Engineer: The surface this 68-residue minibinder covers is mostly one helix of riboflavin kinase from a Candidatus Magasanikbacteria bacterium, where hydrophobic side chains lie among charged and polar ones.

Target: MENNMFTAMVIQGEQFARVLGFPTANLAIPPKILNLDDGVYAALTIIDNVFYNSALIISRDGEKVEVHVLDQDLDLYGKEIAVQYLSFICPIIPCSGKTTLKSVVIFAIEKVRSFFDSYHSN

Starting binder: QRSVEERMRILDAAQAFFLEAAEEVDDEDADRLIDQIFRIAREYEDELANMSQEEMYEFFREKLEELQ

Here is the predicted structure of the unmutated complex.
Amino acid sequence: MENNMFTAMVIQGEQFARVLGFPTANLAIPPKILNLDDGVYAALTIIDNVFYNSALIISRDGEKVEVHVLDQDLDLYGKEIAVQYLSFICPIIPCSGKTTLKSVVIFAIEKVRSFFDSYHSN
Amino acid sequence: QRSVEERMRILDAAQAFFLEAAEEVDDEDADRLIDQIFRIAREYEDELANMSQEEMYEFFREKLEELQ
């Protein structure tokens, strides 16, 4: 049984990498429902029956759930969206300073993008 | 076509190399370094896929010296 899809309201909150130009949508979903370890996952965001390649970011011991829609500038605040998570990609690497945060975010996003290059080629 | 696992291994090596190399440069040079490492990782994907982690590290170092 595929139990990898959920819906959640997009709420206001701190964003993982907003200062670097990678906006995220904060999702209101109880940590117990997801039951996923902290990390970055490849995921699909479904909005109005359109599927978007995304990074699902779980942090703070499951307390914070965010999604970044790749290569899109979408205003999702206040909307209910569906997310289908596909694969664990990488852990959240601790960082300090803007340069270190940039490296963590850019490499994580490139790993997610690499996943989707293969995922859509079948 | 390169498998996802092989590309992930290369990206992990690139990130490890960057984190060590960035300790010795200022923030502006570190931004340029990230871009250079990504270009090398993409351009030499076939070569890197056949290397150990230590071989990839030396490869990144050598290619970056060529750009200096």

Analyst: The binder's first two helices lie against that surface, around target Phe107, Glu110 and Lys111. All structures and binding effects here are computed, so experiments might show something different.

Engineer: In binder helix 1, Arg7 forms a salt bridge with target Asp117 and a hydrogen bond with Ser118. Ala30, in helix 2, grazes target Thr99. Does R7Q+A30L improve binding?

Analyst: No, it's predicted to be roughly neutral, so the starting design remains the parent, the best design so far. Gln7 hydrogen-bonds to target Ser114 instead, perhaps offsetting the lost contacts, while Leu30 still only grazes Thr99.

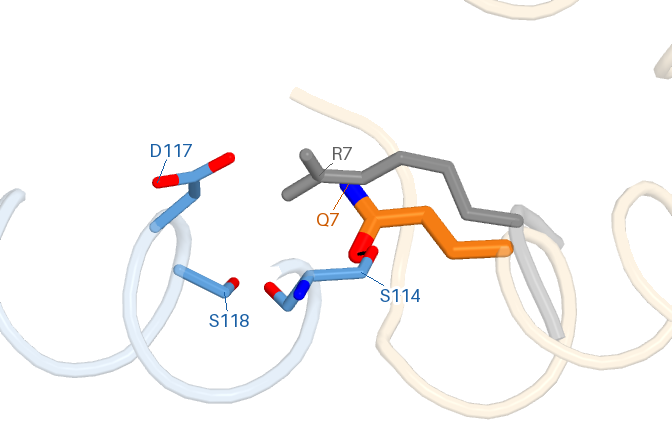
R7Q near target Ser114, Asp117 and Ser118, with the old side chain gray, the new one orange and target residues blue. These views use one predicted model apiece and draw its polar contacts as dashes; the text follows the consensus of the predictions, so the two can differ.

Engineer: Binder Leu11, in helix 1, rests against target Glu110 and Lys111. Does the L11F mutant bind more tightly or more loosely than the parent?

Analyst: More loosely, by prediction. The mutant can't be placed reliably on the target, so its contacts are unknown. A rigid ring may be too bulky where leucine fits.

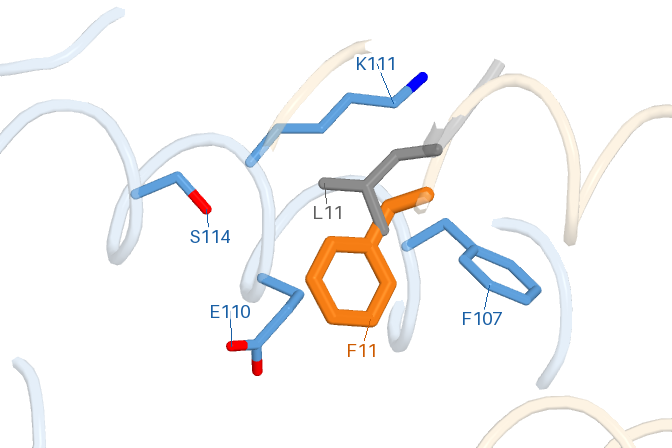
L11F with target Phe107, Glu110, Lys111 and Ser114.

Engineer: Binder Phe38, in helix 2, lies against target Ile106, Phe107 and Glu110. Would you expect F38I to help engagement?

Analyst: Yes, it's expected to help, and this mutant becomes the parent. Ile38 keeps Phe107 and Glu110 but gives up Ile106, and binder Arg42 comes near the like-charged target Arg113. Those changes don't explain the gain, though a smaller side chain may let the helices settle together more easily.

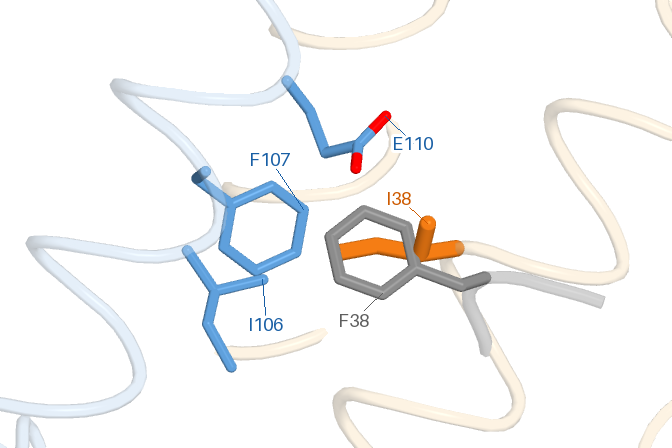
F38I with target Ile106, Phe107 and Glu110.

Engineer: In binder helix 1, Leu11 meets target Glu110 and Lys111, and Phe18 meets target Ser103 and Phe107. Should I worry that L11K+F18I might wreck binding?

Analyst: Yes, binding is predicted to worsen greatly, and no dependable bound arrangement emerges. Lysine would put a positive charge beside target Lys111, and isoleucine removes an aromatic face. Either could contribute.

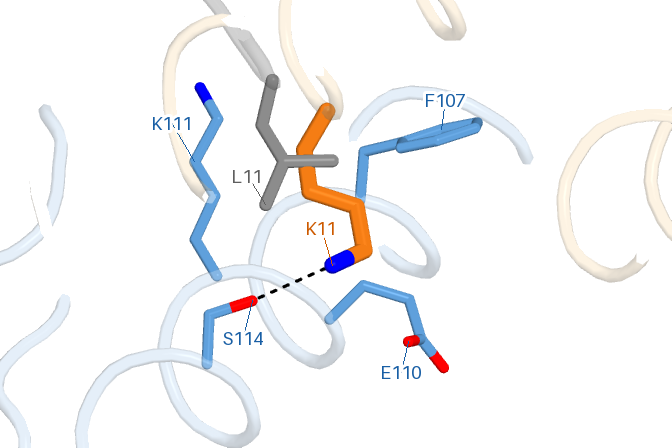
L11K with target Phe107, Glu110, Lys111 and Ser114.

Engineer: Binder Ile34, in helix 2, touches target Ser103 and Ile106. Can you tell me whether I34V improves or worsens binding?

Analyst: Neither; the prediction looks neutral, and the parent keeps isoleucine. Valine reaches the same two residues, so the extra carbon seems to add little.

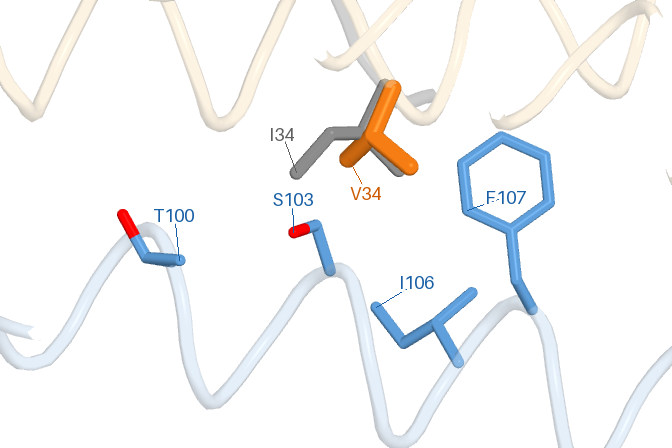
I34V with target Thr100, Ser103, Ile106 and Phe107.

Engineer: Binder Asp12, in helix 1, makes a salt bridge with target Lys111. Does D12K improve binding?

Analyst: No, it makes predicted binding worse. Lys12 hardly reaches Lys111. Reversing the charge replaces an attraction with a likely repulsion, which probably accounts for the loss.

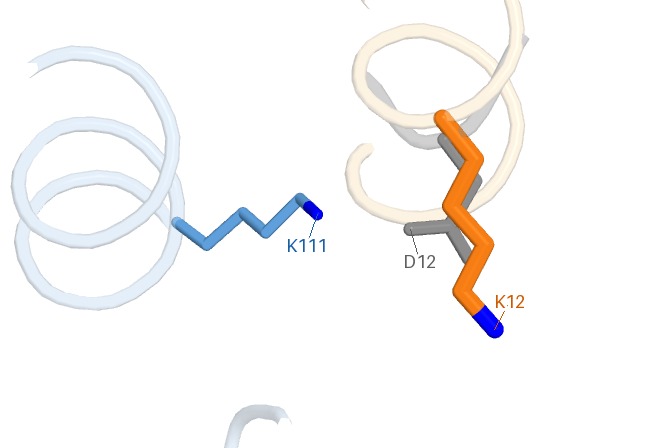
D12K with target Lys111.

Engineer: In binder helix 1, Met8 sits against target Lys111 and Phe115, and Leu11 against target Glu110 and Lys111. Does M8Q+L11E bind more tightly or more loosely than the parent?

Analyst: Far more loosely, according to the prediction. Gln8 has no lasting target contact, while Glu11 touches Lys111 and hydrogen-bonds to target Ser114. That bond seems a poor exchange for two hydrophobic side chains, though the blame can't be divided between the mutations.

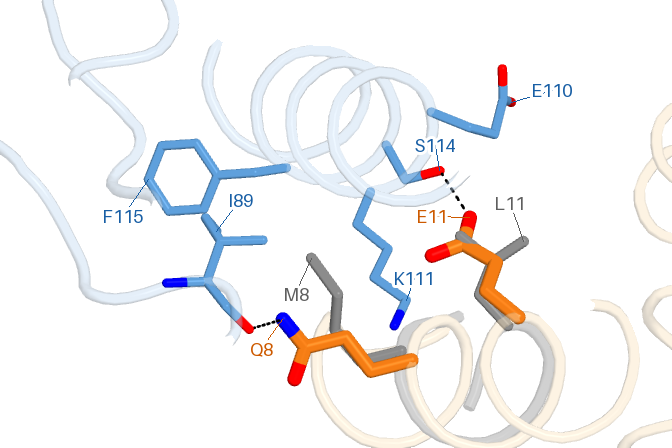
M8Q+L11E with target Ile89, Glu110, Lys111, Ser114 and Phe115.

Engineer: Binder Glu23, in helix 1, brushes target Lys98, and binder Ile38 contacts target Phe107 and Glu110. Would you expect E23P+I38L to help?

Analyst: No, modelled engagement seems unaffected, so neither mutation is kept. Leu38 has the same partners, Pro23 has no steady one, and binder Phe18 loses Phe107. Position 38 appears to accept either aliphatic shape, and proline may be tolerable so late in helix 1.

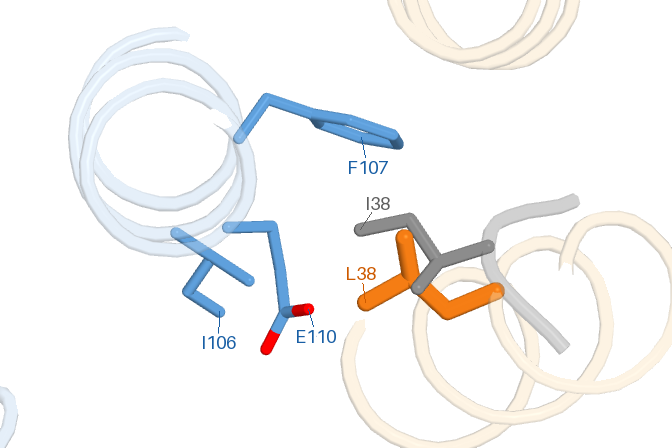
I38L with target Ile106, Phe107 and Glu110.

Engineer: Binder Gln1, in the opening loop, and Ala21, in helix 1, have no consistent contact with the target. Should I worry about Q1S+A21L?

Analyst: No, it's predicted to enhance binding, and both mutations join the parent. Neither new residue holds a target contact, and binder Phe18 loses Phe107, so the contacts don't explain it. Leu21 might improve the binder's own packing, but that is a guess.

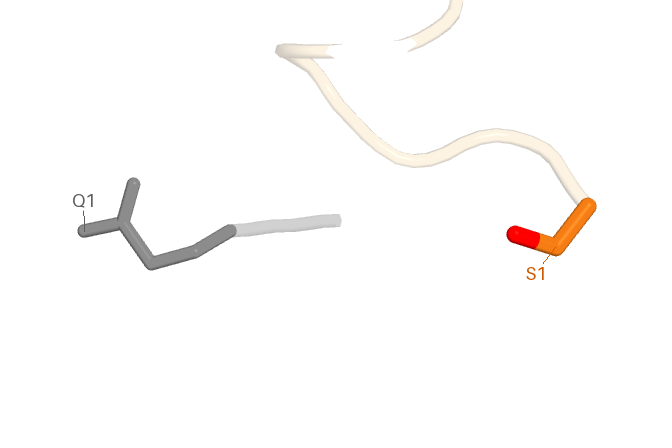
Q1S, with the old binder laid onto the new pose and no target residue close enough to draw.

Engineer: Binder Ala14, in helix 1, lies against target Phe107. Does A14E improve or worsen binding?

Analyst: It worsens predicted binding. Glu14 still touches Phe107, but a larger, charged group probably suits that ring poorly. Binder Phe18 also loses target Thr99, binder Ile34 loses target Ile106, and binder Arg7 trades its bond to target Ser118 for a salt bridge with Asp117.

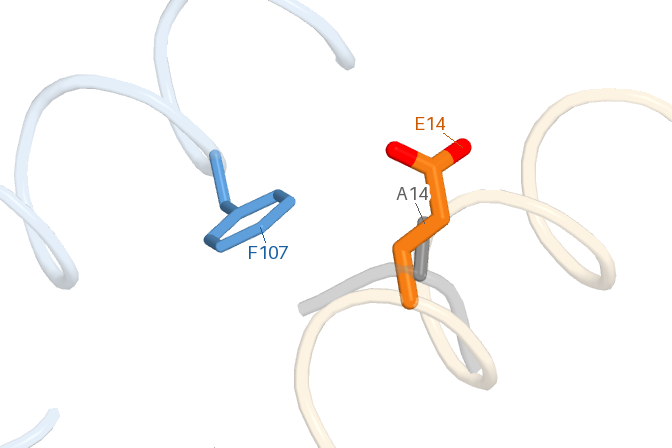
A14E with target Phe107.

Engineer: Binder Gln15, in helix 1, leans on target Phe107 and hydrogen-bonds to Lys111. Does Q15W improve binding?

Analyst: No, computed binding is worse. Trp15 spreads over target Ile93, Thr99, Ser103, Val104 and Phe107, but the Lys111 bond disappears and the binder shifts, gaining some contacts and losing others, including its Ala14 against Phe107. The large ring seems to push it out of a better fit, despite touching more of the target.

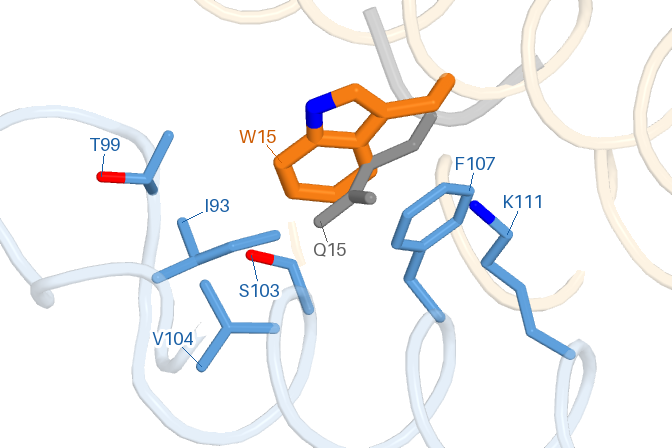
Q15W with target Ile93, Thr99, Ser103, Val104, Phe107 and Lys111.

Engineer: Binder Arg7 now hydrogen-bonds to target Ser118 and the Ser114 backbone, while binder Asp12 pairs with target Lys111. Is R7L+D12Q tighter or looser than the parent?

Analyst: Looser, in the prediction. Leu7 merely rests on Ser114, and Gln12 turns the salt bridge into a hydrogen bond. New contacts from binder Ile34 and Arg42 apparently don't compensate. Weaker polar pairing at either mutated position could be responsible.

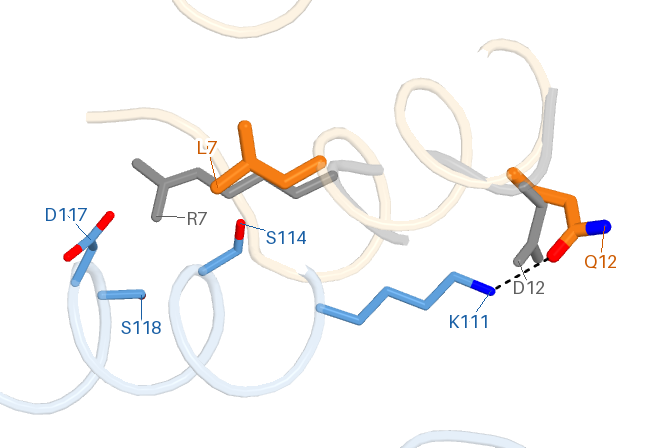
R7L+D12Q with target Lys111, Ser114, Asp117 and Ser118.

Engineer: Binder Phe18 currently touches target Thr99 and Ser103. Would you expect F18M to help engagement?

Analyst: No, predicted engagement is about the same, and the parent stands. Met18 contacts target Phe107 instead, while binder Arg7 gains a salt bridge with target Asp117 and binder Ala30 meets Thr99. It looks like an even trade, suggesting that position 18 doesn't require a ring.

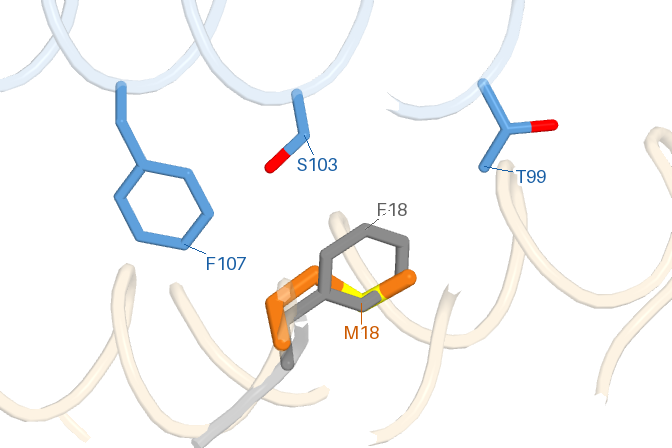
F18M with target Thr99, Ser103 and Phe107.

Engineer: Binder Met8 lies against target Lys111 and Phe115. I'm worried M8L might wreck binding. Should I be?

Analyst: No, it's expected to strengthen binding, and Leu8 is carried forward. It keeps Lys111 and exchanges Phe115 for Ile89 on a target strand, while binder Phe18 regains target Phe107. Leucine is branched and less flexible, so it may fill this hydrophobic spot more snugly.

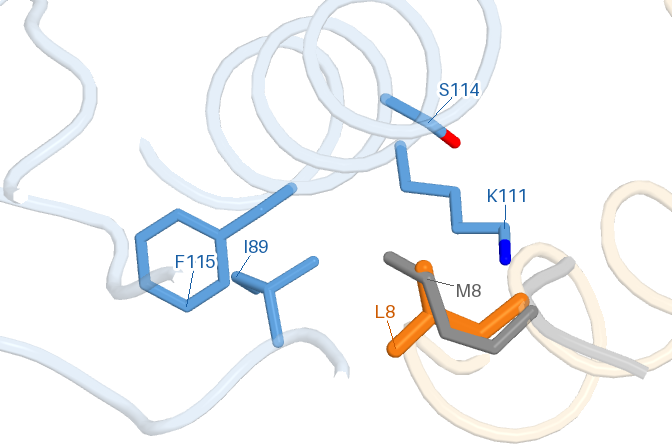
M8L with target Ile89, Lys111, Ser114 and Phe115.

Engineer: Binder Arg2, in the opening loop, skims target Ser118, and binder Phe18 contacts target Thr99, Ser103 and Phe107. Does R2P+F18H improve or worsen binding?

Analyst: It improves modelled binding, making this the new parent. Pro2 has no stable target contact, and His18 keeps only Phe107. Binder Leu19, Ala22 and Glu23 now gather against target Lys98, while binder Asp27 and Asp31 lose their bonds to target Thr99 and Lys102. The smaller ring may let helix 1 approach the Lys98 loop, but neither mutation can take the credit alone.

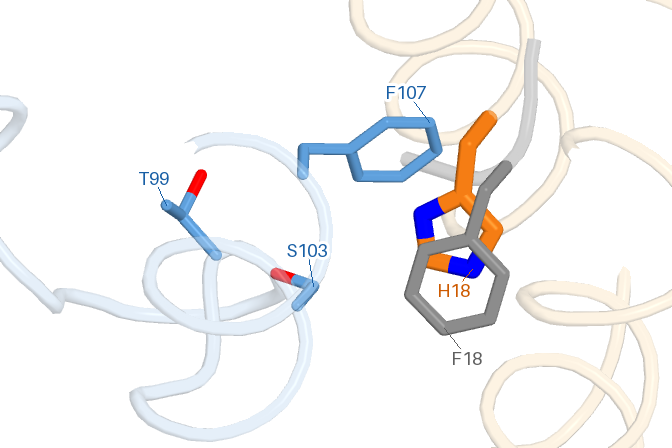
F18H with target Thr99, Ser103 and Phe107.

Engineer: Binder Arg7 hydrogen-bonds to target Ser114 and Ser118, and binder Ala14 now just grazes target Phe107. Does R7P+A14S improve binding?

Analyst: No, predicted binding is much worse, with no trustworthy placement on the target. Proline can't make arginine's hydrogen bonds and may distort helix 1. Serine also favors helices less than alanine does, so both could matter.

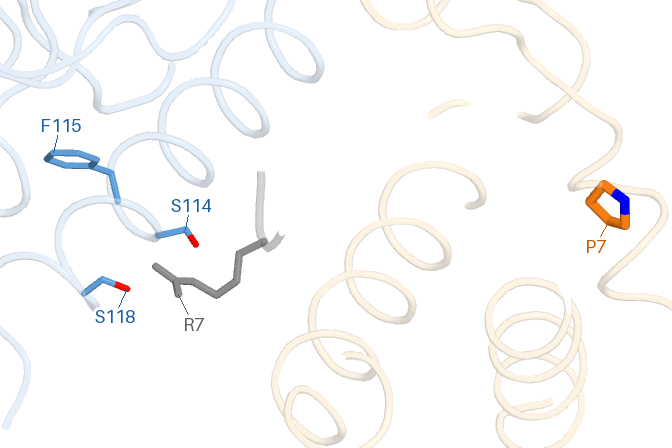
R7P, with the mutant laid onto the earlier design's pose, near target Ser114, Phe115 and Ser118.

Engineer: Binder Leu8 touches target Ile89 and Lys111. Arg42, in binder helix 2, forms salt bridges with target Glu110 and Asp117 and rests on Ser114. Does L8F+R42E bind more tightly or more loosely?

Analyst: More loosely, the prediction says. Phe8 keeps leucine's partners, but Glu42 loses both bridges and sits near the negative Glu110. Other contacts rearrange, and binder Gln15 loses its bond to Lys111. The charge reversal is a plausible cause, although the bulkier Phe8 can't be cleared.

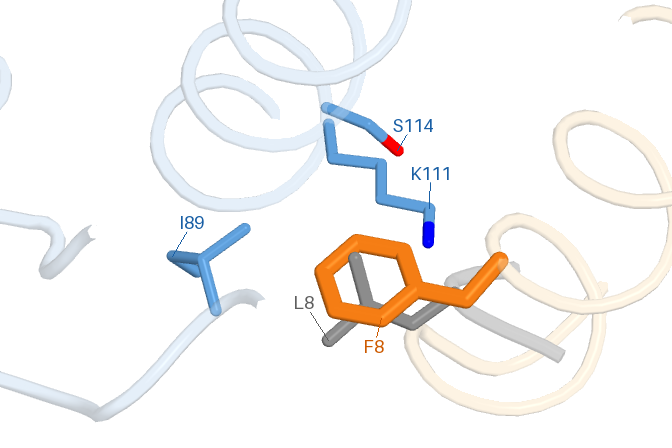
L8F with target Ile89, Lys111 and Ser114.

Engineer: Binder Leu11 still sits against target Glu110 and Lys111. Would you expect L11G to help?

Analyst: No, it's expected to hinder engagement. Gly11 scarcely reaches Lys111, and binder Arg7 loses its hydrogen bonds to target Ser114 while gaining a bridge to Asp117. Glycine probably leaves a gap over the carbon stems of Glu110 and Lys111, and may loosen the helix too.

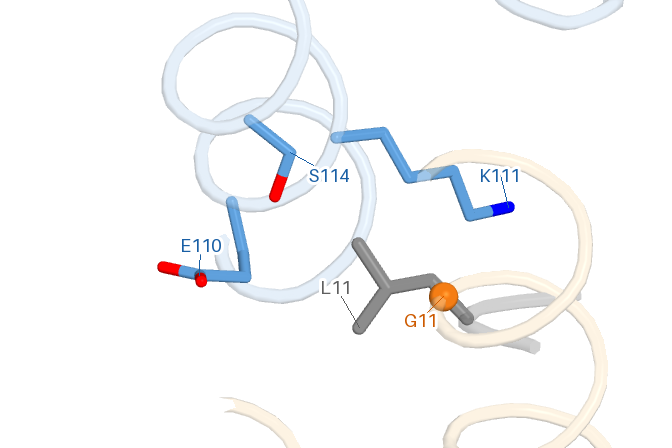
L11G with target Glu110, Lys111 and Ser114.

Engineer: Binder Glu45, in helix 2, has no persistent target contact. Should I worry that E45P might wreck binding?

Analyst: No, it's predicted to leave binding about the same, so the parent is unchanged. Pro45 makes no steady contact either, and any disturbance to the helix may simply miss the interface.

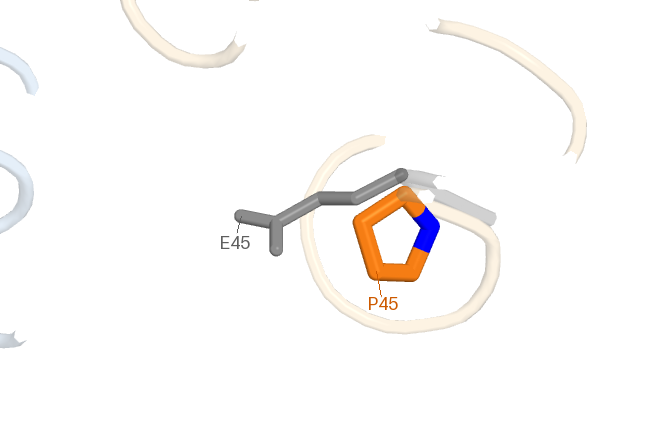
E45P, with no target residue close enough to draw.

Engineer: Which design comes out best overall?

Analyst: The one carrying Q1S+R2P+M8L+F18H+A21L+F38I. It's predicted to bind far better than the starting design, and its interface is modelled with confidence.

Final binder: SPSVEERLRILDAAQAFHLELAEEVDDEDADRLIDQIIRIAREYEDELANMSQEEMYEFFREKLEELQ

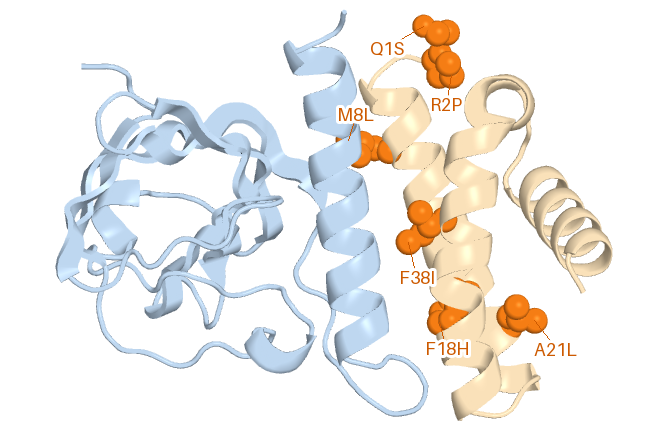
The whole final complex, with the target pale blue, the binder pale orange and side chains that differ from the start as orange spheres.

Engineer: So what does this target want from a binder?

Analyst: The predictions favor medium-sized aliphatic side chains in the middle of the interface: binder Leu8 on target Ile89 and Lys111, and binder Leu11 on target Glu110 and Lys111. Every mutant that replaces Leu11 fares worse. In binder helix 2, isoleucine or valine suits position 34, and isoleucine, or probably leucine, suits position 38 better than phenylalanine. Near target Phe107, binder position 14 prefers alanine to glutamate, while position 18 is more permissive, with histidine in the best design.

Around that core, they favor matched polar partners. Binder Asp12 and Gln15 hold target Lys111, binder Arg7 bonds to target Ser114 and Ser118, and binder Arg42 pairs with target Glu110 and Asp117. At the edges, binder Val4 covers target Phe115, while binder Leu19, Ala22, Glu23 and Asp27 meet target Lys98.

They argue against like charges facing target Lys111 or Glu110, large rings at binder positions 11 and 15, and charge or glycine at 11. Glutamine at 8 and proline at 7 also look risky, though each appears only alongside another mutation.